User: The target is a hemerythrin-like domain-containing protein from bacteria, and a 66-residue minibinder is being edited against it, one round at a time.
Target sequence: MAVRDPIALLMKEHEDALLKLQQLKKAAAELKKKGYSERAFKSLLKAVEYVDQEVRHHNRHEEDALFPIVERYVDGPTTVLRDDHARMAKIYRKLNYSIKALRDNTDDRIARLELCDSAEEIVQLMVNHIHKENHILFPMIQRFCTKEELREVARKLL
Starting binder sequence: SKLFDNLLVLLMTTPAGEIDVDKLVADIKEVGKSSPEAKEWLVDAAEYALSTNEENLESFKEKIKQ

A model of the two together, with the target as the first chain:
């Protein structure tokens, strides 16, 4: 089944990501304030797994399918957004390193605090990024891109 | 246009409290001389970008009408 509205699809993926980022923020706050708990750590891991699998795939789709179309019309905005994606990947690697350290020793206070700091950092970055796309980039695309260009994007999102 | 592109980058990268509202209004109106449609879109984007600073948002809404 072909994607009929590629912007609506991407915005739905943003809604799902925002829910997981709320979960990540809550779990990180608990770990920071109350110390290690298996429940909070497992909740954090589920949210980070979502980011690794779904948000990385979402970002690649934007860079491969959407941004090249936008770059036919404007210079600069997609550079900002590509930089956001690169920063996400860097923070994600820090998250994974801290996760491995804390899994190996749940009493490792440095790993726990670094994990919490990286989680707060990626939540802030992703929320701000999603809002820039929802409120600036996507409306611009819907206004300026042709229906054929949007169909091209939809085909590449499959 | 170069001005349109630069305004998009500004709205994506500048915190709401650091946006120079007078200059933003002037620049959006300049875009509007060539494209009323682009101006209307930039007004919506600017209101979003200013949404976390009530003082700057209200100043923008007042001044863009002038």
Structures and outcomes alike are computed, not measured: each effect on binding is a call based on how a structure prediction model scored the interface. The first edit is E37A, in the binder's helix 3. Is it predicted to impair binding to the target?

Expert: No, it is predicted to improve binding, so E37A is carried forward. Glu37 lies against the target's Arg143, an oppositely charged partner, while Ala37 only grazes Arg143 and Phe144. The local contacts therefore don't explain the gain. Elsewhere, the binder's Phe4 picks up the target's Met140, and the side chain of the binder's Asp5 adds a hydrogen bond to the backbone of Gly76. Those shifts may contribute, but that is only an inference.

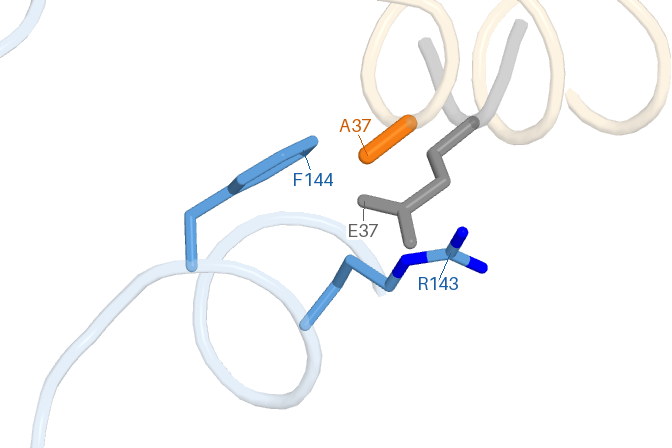
Close-up of E37A, with the old side chain in gray, the new one in orange and the target's Arg143 and Phe144 in blue. Throughout, dashed lines are the polar contacts of just the one model drawn; a bond that most other predictions lack is treated as absent in the text.

User: Next is M12Y, in helix 1 of the binder. Does the model make this a weaker binder of the target?

Expert: Yes, far weaker by prediction, so the best design so far keeps Met12. That methionine sits among the target's Pro77, Leu81, Lys132, Ile136 and Leu137, a mostly nonpolar setting. With Tyr12 the model settles on no reliable docking, so there are no new contacts to read. A plausible reason is that the bulkier, rigid ring doesn't fit where a flexible methionine does.

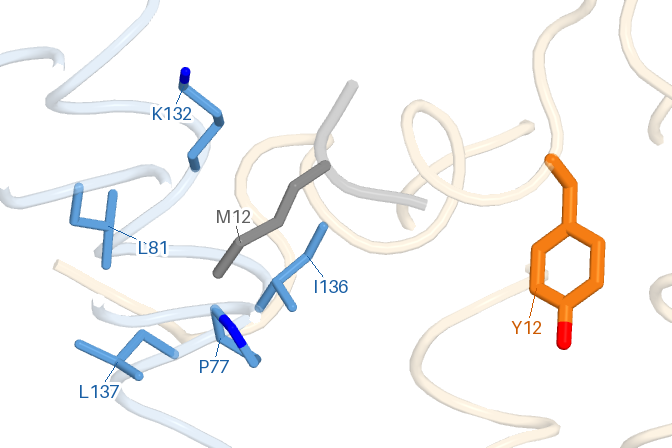
Close-up of M12Y, the variant laid onto the earlier design's pose, with the target's Pro77, Leu81, Lys132, Ile136 and Leu137.

User: Briefly: L11A, next door in helix 1, and predicted binding?

Expert: No real effect, so Leu11 stays. Leu11 makes only marginal contact with the target's Ile136, and Ala11 does the same. The binder's Met12 gains contact with Val80, without a visible benefit in the prediction. Probably little is lost because the leucine contributes little to the interface in the first place.

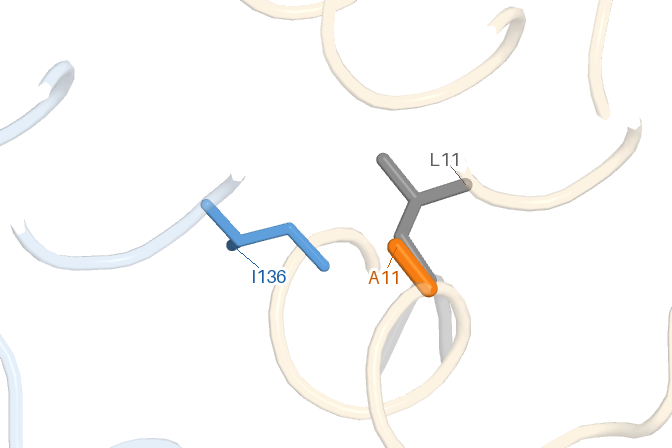
Close-up of L11A, with the target's Ile136.

User: Now D5Y, near the start of helix 1. Relative to the best design so far, would it be expected to raise or lower binding to the target?

Expert: Lower it, and by a large margin; Asp5 is kept. Asp5 rests on the target's Val74, and its side chain hydrogen-bonds to the backbone of Asp75 and Gly76. It does this despite sitting close to the like charge of Asp75. With Tyr5 the model finds no dependable pose. Tyrosine is much larger than aspartate, so it probably cannot take the same place.

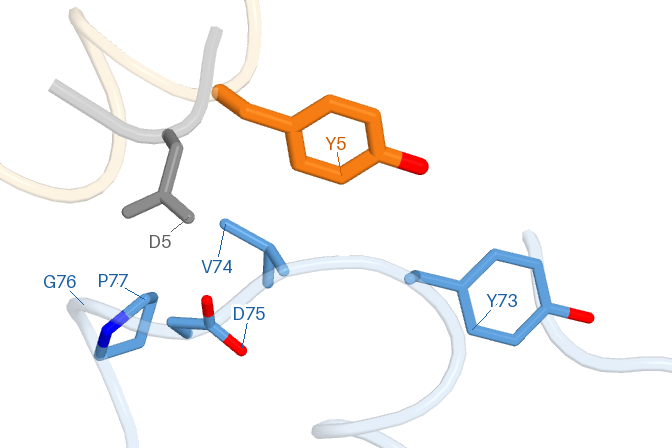
Close-up of D5Y, with the target's Tyr73, Val74, Asp75, Gly76 and Pro77.

User: Back to position 11, this time with L11F. Is it predicted to impair binding?

Expert: No, it is predicted to improve binding, and L11F joins E37A in the best design so far. Where Leu11 only grazes the target's Ile136, Phe11 makes full contact with it. The likely reason is that the larger nonpolar side chain covers more of the isoleucine. Other contacts appear too: the binder's Leu8 with Met140, Met12 with Val80, and Trp41 with Arg143.

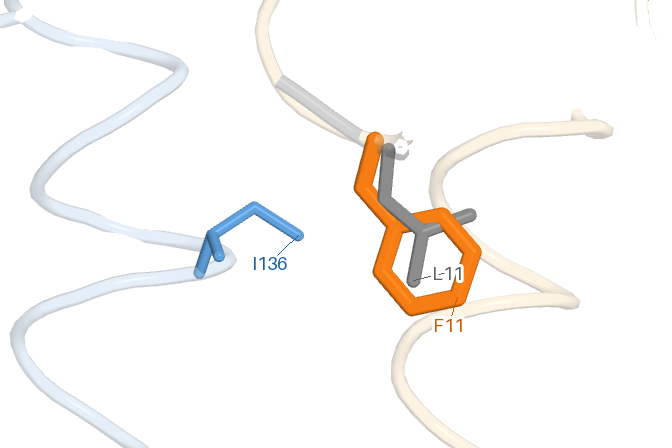
Close-up of L11F, with the target's Ile136.

User: The next edit is M12N, in helix 1. Does the model make this a weaker binder of the target?

Expert: Yes, far weaker by prediction, and Met12 remains. In the best design so far, Met12 touches the target's Pro77, Val80, Leu81, Lys132 and Ile136. Asn12 leaves the model without a trustworthy pose. Asparagine is shorter and polar, so it is probably a poor match for surroundings that are largely nonpolar.

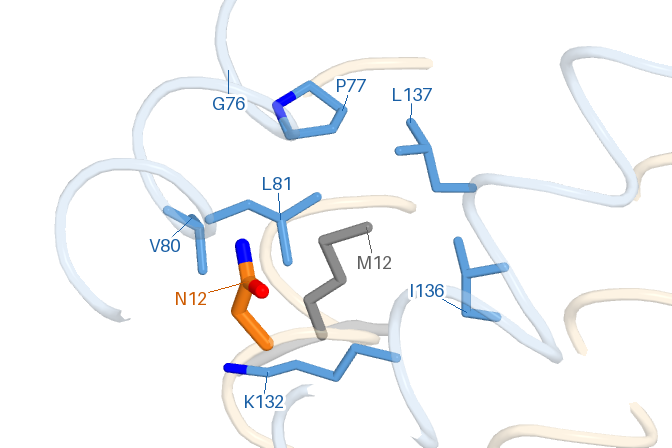
Close-up of M12N, the variant laid onto the earlier design's pose, with the target's Gly76, Pro77, Val80, Leu81, Lys132, Ile136 and Leu137.

User: Briefly: F4S, at the start of helix 1, and predicted binding?

Expert: Impairs it, severely, so Phe4 stays. Phe4 lies against the target's Val74 and Met140, whereas Ser4 holds no lasting contact with the target. A small polar side chain probably cannot replace a large aromatic one on these nonpolar neighbors. The loss spreads: the binder's Leu8 loses Met140, while Phe11 and Trp41 both lose Ile136. A new contact from Tyr48 to His131 doesn't make up for it.

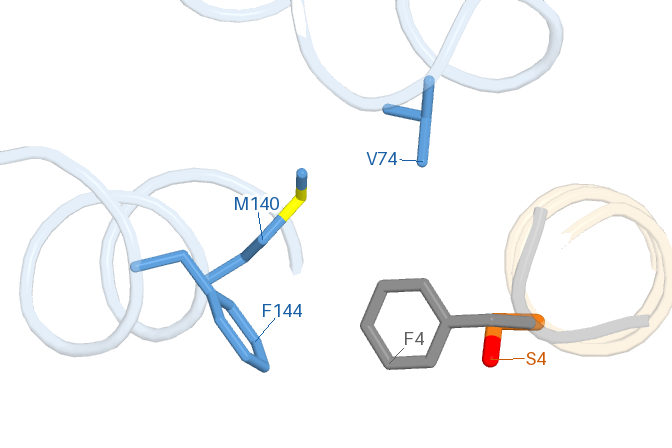
Close-up of F4S, with the target's Val74, Met140 and Phe144.

User: A38W puts a large aromatic on helix 3. Relative to the best design so far, would it be expected to raise or lower binding?

Expert: Lower it, plainly though not drastically; Ala38 is kept. Ala38 scarcely meets the target's Phe144, while Trp38 lies against both Met140 and Phe144. So the edit adds local contact and still loses in the prediction. The binder's Leu8 gives up Met140, which hints that the bulky newcomer displaces a neighbor, though the contacts don't settle the matter.

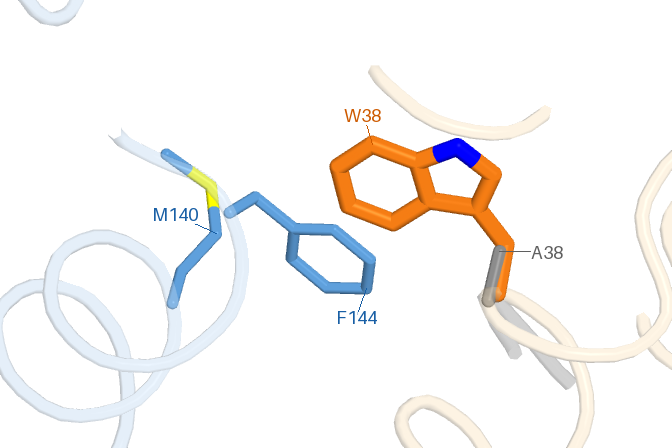
Close-up of A38W, with the target's Met140 and Phe144.

User: M12Y comes round again, now on the design carrying E37A and L11F. Is it predicted to impair binding in this setting?

Expert: Yes, binding is again predicted to be far worse, and Met12 holds its place. This time the model does show contacts, but in a different pose: Tyr12 touches only the target's Gly76 and Pro77. Met12's contacts with Val80, Leu81, Lys132 and Ile136 are gone. As before, the tyrosine is probably the wrong size and shape for this spot.

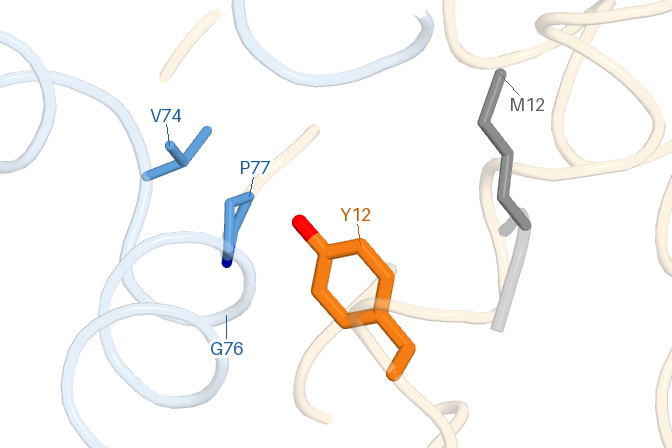
Close-up of M12Y, the old binder laid onto the new pose, with the target's Val74, Gly76 and Pro77.

User: What about M12D, which brings a negative charge to the same position? Does the model make this a weaker binder of the target?

Expert: Yes, much weaker by prediction, so Met12 stays. The target's Lys132 is nearby and could in principle attract an aspartate, yet the model reaches no convincing pose. The remaining neighbors, Pro77, Val80, Leu81 and Ile136, are nonpolar. Placing a short, charged side chain among them probably costs more than one lysine can repay.

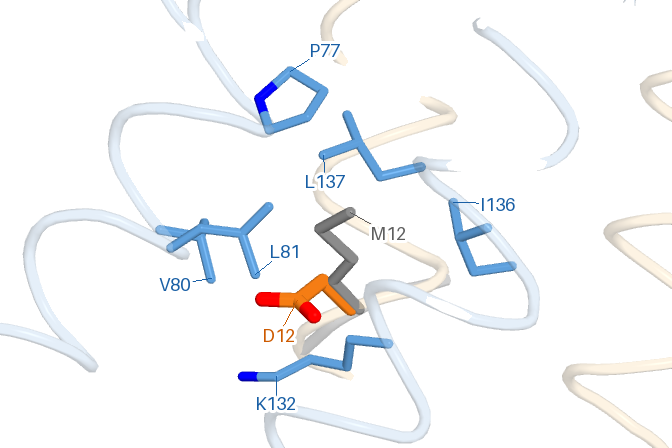
Close-up of M12D, the variant laid onto the earlier design's pose, with the target's Pro77, Val80, Leu81, Lys132, Ile136 and Leu137.

User: Briefly: T13L, one residue along helix 1, and predicted binding?

Expert: No clear effect, so Thr13 is retained. Both Thr13 and Leu13 rest on the target's Val80, and the binder's Leu8 also gains Ile136 with the edit. The extra nonpolar bulk brings no predicted advantage, perhaps because threonine already makes the one contact available here.

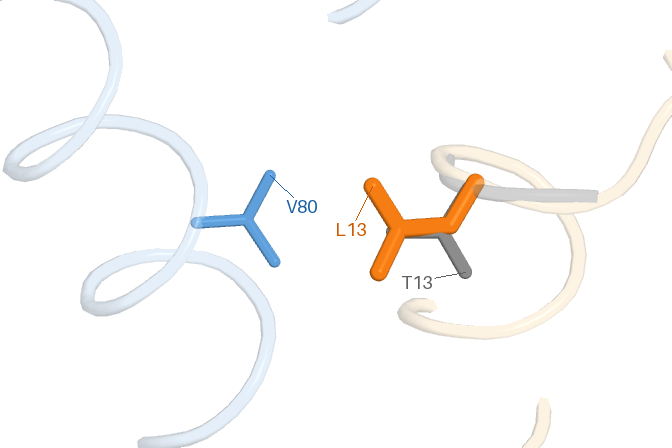
Close-up of T13L, with the target's Val80.

User: M12R swaps the methionine for a long, positively charged side chain. Relative to the best design so far, would it be expected to raise or lower binding?

Expert: Lower it, by a wide margin, and Met12 is kept. No firm pose emerges with Arg12. Repulsion from the target's Lys132 might play a part, but it cannot be the whole story, since the oppositely charged Asp12 fails as well. The reason that fits both is that a charge of either sign is unwelcome among these nonpolar residues.

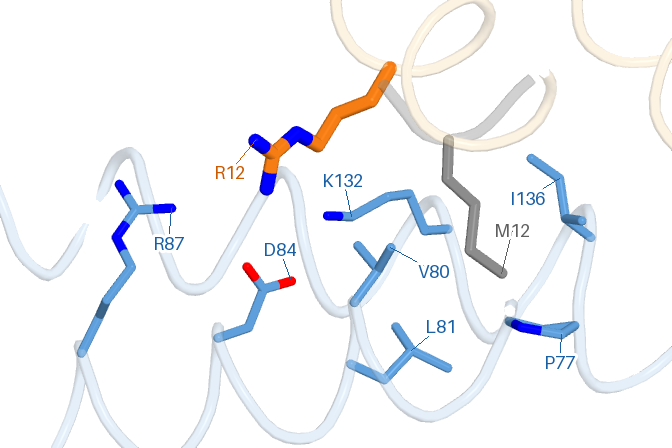
Close-up of M12R, with the target's Pro77, Val80, Leu81, Asp84, Arg87, Lys132 and Ile136.

User: M12V keeps position 12 nonpolar but makes it smaller. Is it predicted to impair binding?

Expert: Yes, binding is predicted to be worse, though the drop is smaller than for the other edits at this position. Met12 remains. Val12 still touches the target's Val80, Lys132 and Ile136, and its backbone hydrogen-bonds to Lys132, but contact with Pro77 and Leu81 is lost. The shorter side chain probably can't reach everything methionine does. The binder's Phe4 gains Phe144, which isn't enough to compensate.

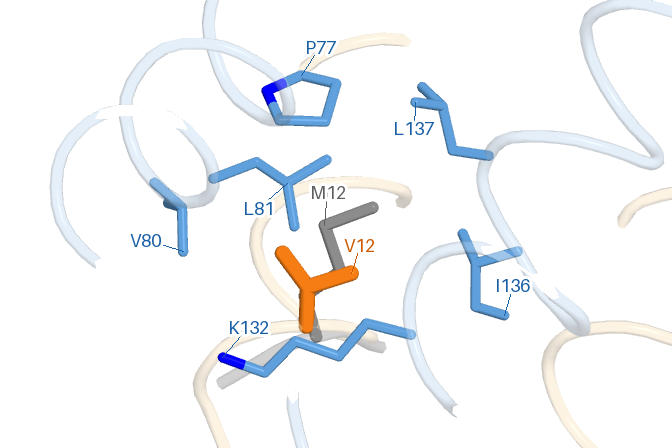
Close-up of M12V, with the target's Pro77, Val80, Leu81, Lys132, Ile136 and Leu137.

User: D5E keeps the charge at position 5 and lengthens the side chain. Does the model make this a weaker binder of the target?

Expert: Yes, far weaker by prediction, so Asp5 stays. The listed contacts don't explain it. Glu5 still touches the target's Val74, adds Gly76, and keeps the side-chain hydrogen bonds to the backbone of Asp75 and Gly76. Like Asp5, it sits near the like charge of Asp75. The extra length may strain the fit, but that is a tentative inference.

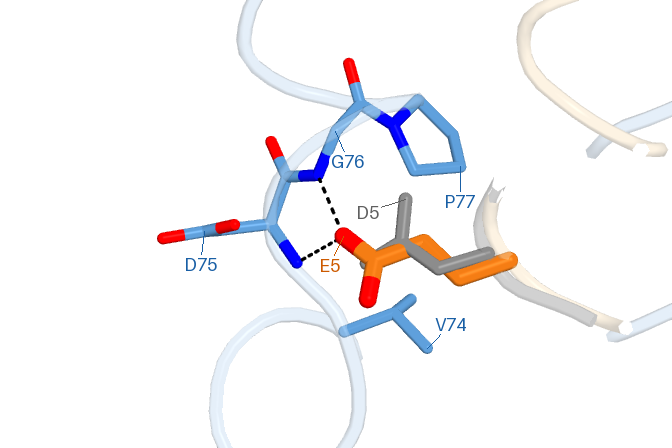
Close-up of D5E, with the target's Val74, Asp75, Gly76 and Pro77.

User: Briefly: W41Y, one aromatic for another on helix 3, and predicted binding?

Expert: Improves it, so W41Y joins E37A and L11F in the best design so far. Trp41 lies against the target's Ile136, Pro139, Met140, Arg143 and Phe144. Tyr41 keeps the last four and makes a side-chain hydrogen bond to the backbone of Ile136. Tyrosine's hydroxyl probably helps by adding a polar contact while the ring stays in place. The binder's Glu40 also forms a salt bridge with Arg143 and Tyr48 gains His131, though Leu8 loses Met140.

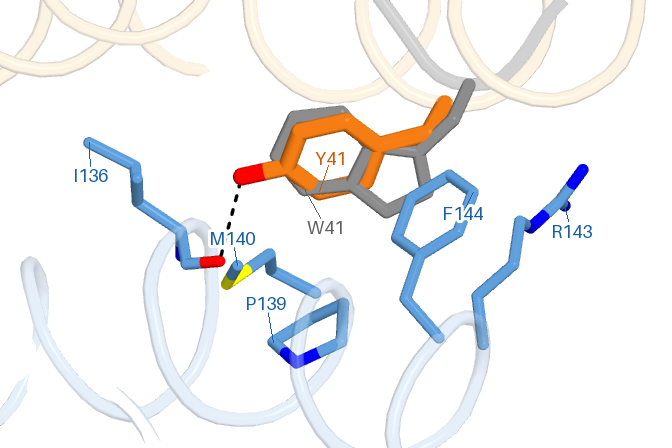
Close-up of W41Y, with the target's Ile136, Pro139, Met140, Arg143 and Phe144.

User: A37V returns to the position first changed from glutamate. Relative to the best design so far, would it be expected to raise or lower binding?

Expert: Neither; it is expected to leave binding about where it was, and Ala37 is kept. Ala37 makes a backbone hydrogen bond to the target's Arg143. Val37 instead rests on Phe144, which the binder's Phe4 and Ala38 now touch as well. The added nonpolar contact and the lost hydrogen bond may roughly cancel.

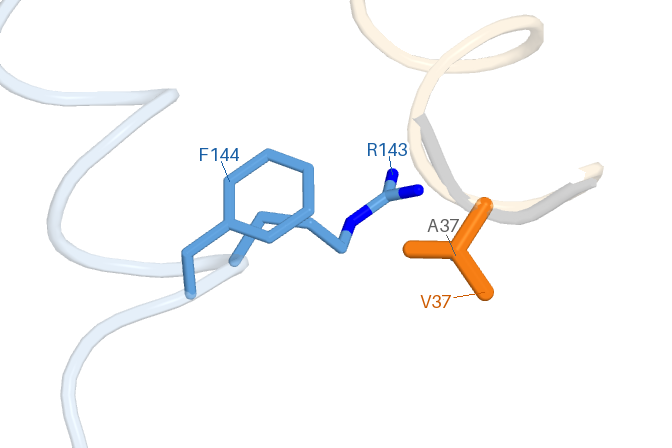
Close-up of A37V, with the target's Arg143 and Phe144.

User: D5N removes the charge at position 5 while barely changing the size. Is it predicted to impair binding?

Expert: No; binding is predicted to be left intact, with no gain either, so Asp5 stays. Asn5 keeps the contact with the target's Val74 and the side-chain hydrogen bonds to the backbone of Asp75 and Gly76. It also removes the like charge beside Asp75, without visible benefit. Similar size and the same hydrogen bonds probably account for the even result.

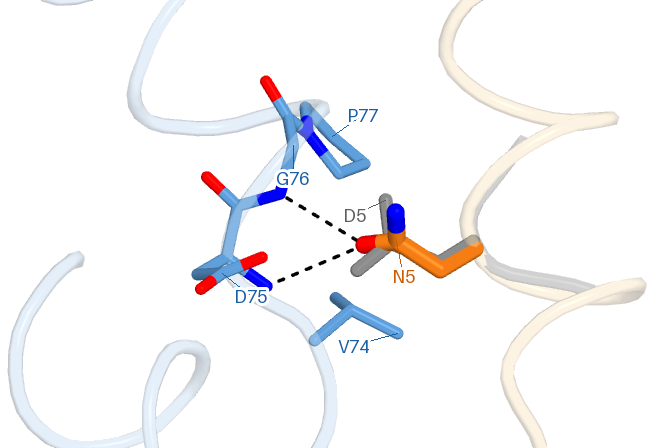
Close-up of D5N, with the target's Val74, Asp75, Gly76 and Pro77.

User: Which design is the overall best, then?

Expert: The one carrying E37A, L11F and W41Y, predicted to bind far better than the starting design, with a confidently modelled interface.
Final binder sequence: SKLFDNLLVLFMTTPAGEIDVDKLVADIKEVGKSSPAAKEYLVDAAEYALSTNEENLESFKEKIKQ

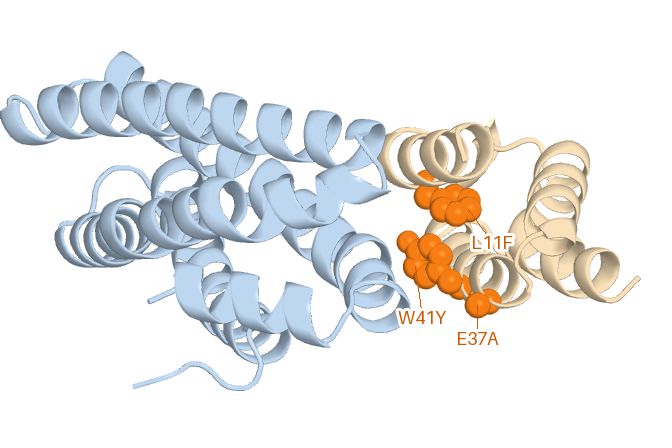
The whole final complex, target in pale blue and binder in pale orange, with the side chains that differ from the start as orange spheres.

User: What does this target want from a binder?

Expert: The predictions favor a nonpolar face on helix 1, anchored by Met12 among the target's Pro77, Val80, Leu81, Lys132 and Ile136. Valine is a weaker substitute there, and tyrosine, asparagine, aspartate and arginine are all to be avoided. Phe4 should stay large and nonpolar against Val74 and Met140; serine fails. Position 11 favors phenylalanine, which covers Ile136, while leucine and alanine are about equal.

Position 5 favors a short side chain that hydrogen-bonds to the backbone of Asp75 and Gly76. Aspartate and asparagine serve equally, so the charge seems unnecessary, whereas glutamate and tyrosine do badly. Position 13 tolerates threonine or leucine beside Val80.

On helix 3, the predictions favor tyrosine over tryptophan at position 41, combining ring contacts with a hydrogen bond to the backbone of Ile136. Position 37 does better with alanine than glutamate, for reasons the contacts leave open, and valine is no better than alanine. Position 38 is best kept small, since tryptophan there costs binding despite touching more of the target. The broader lesson is that added contact helps only when the side chain suits its place.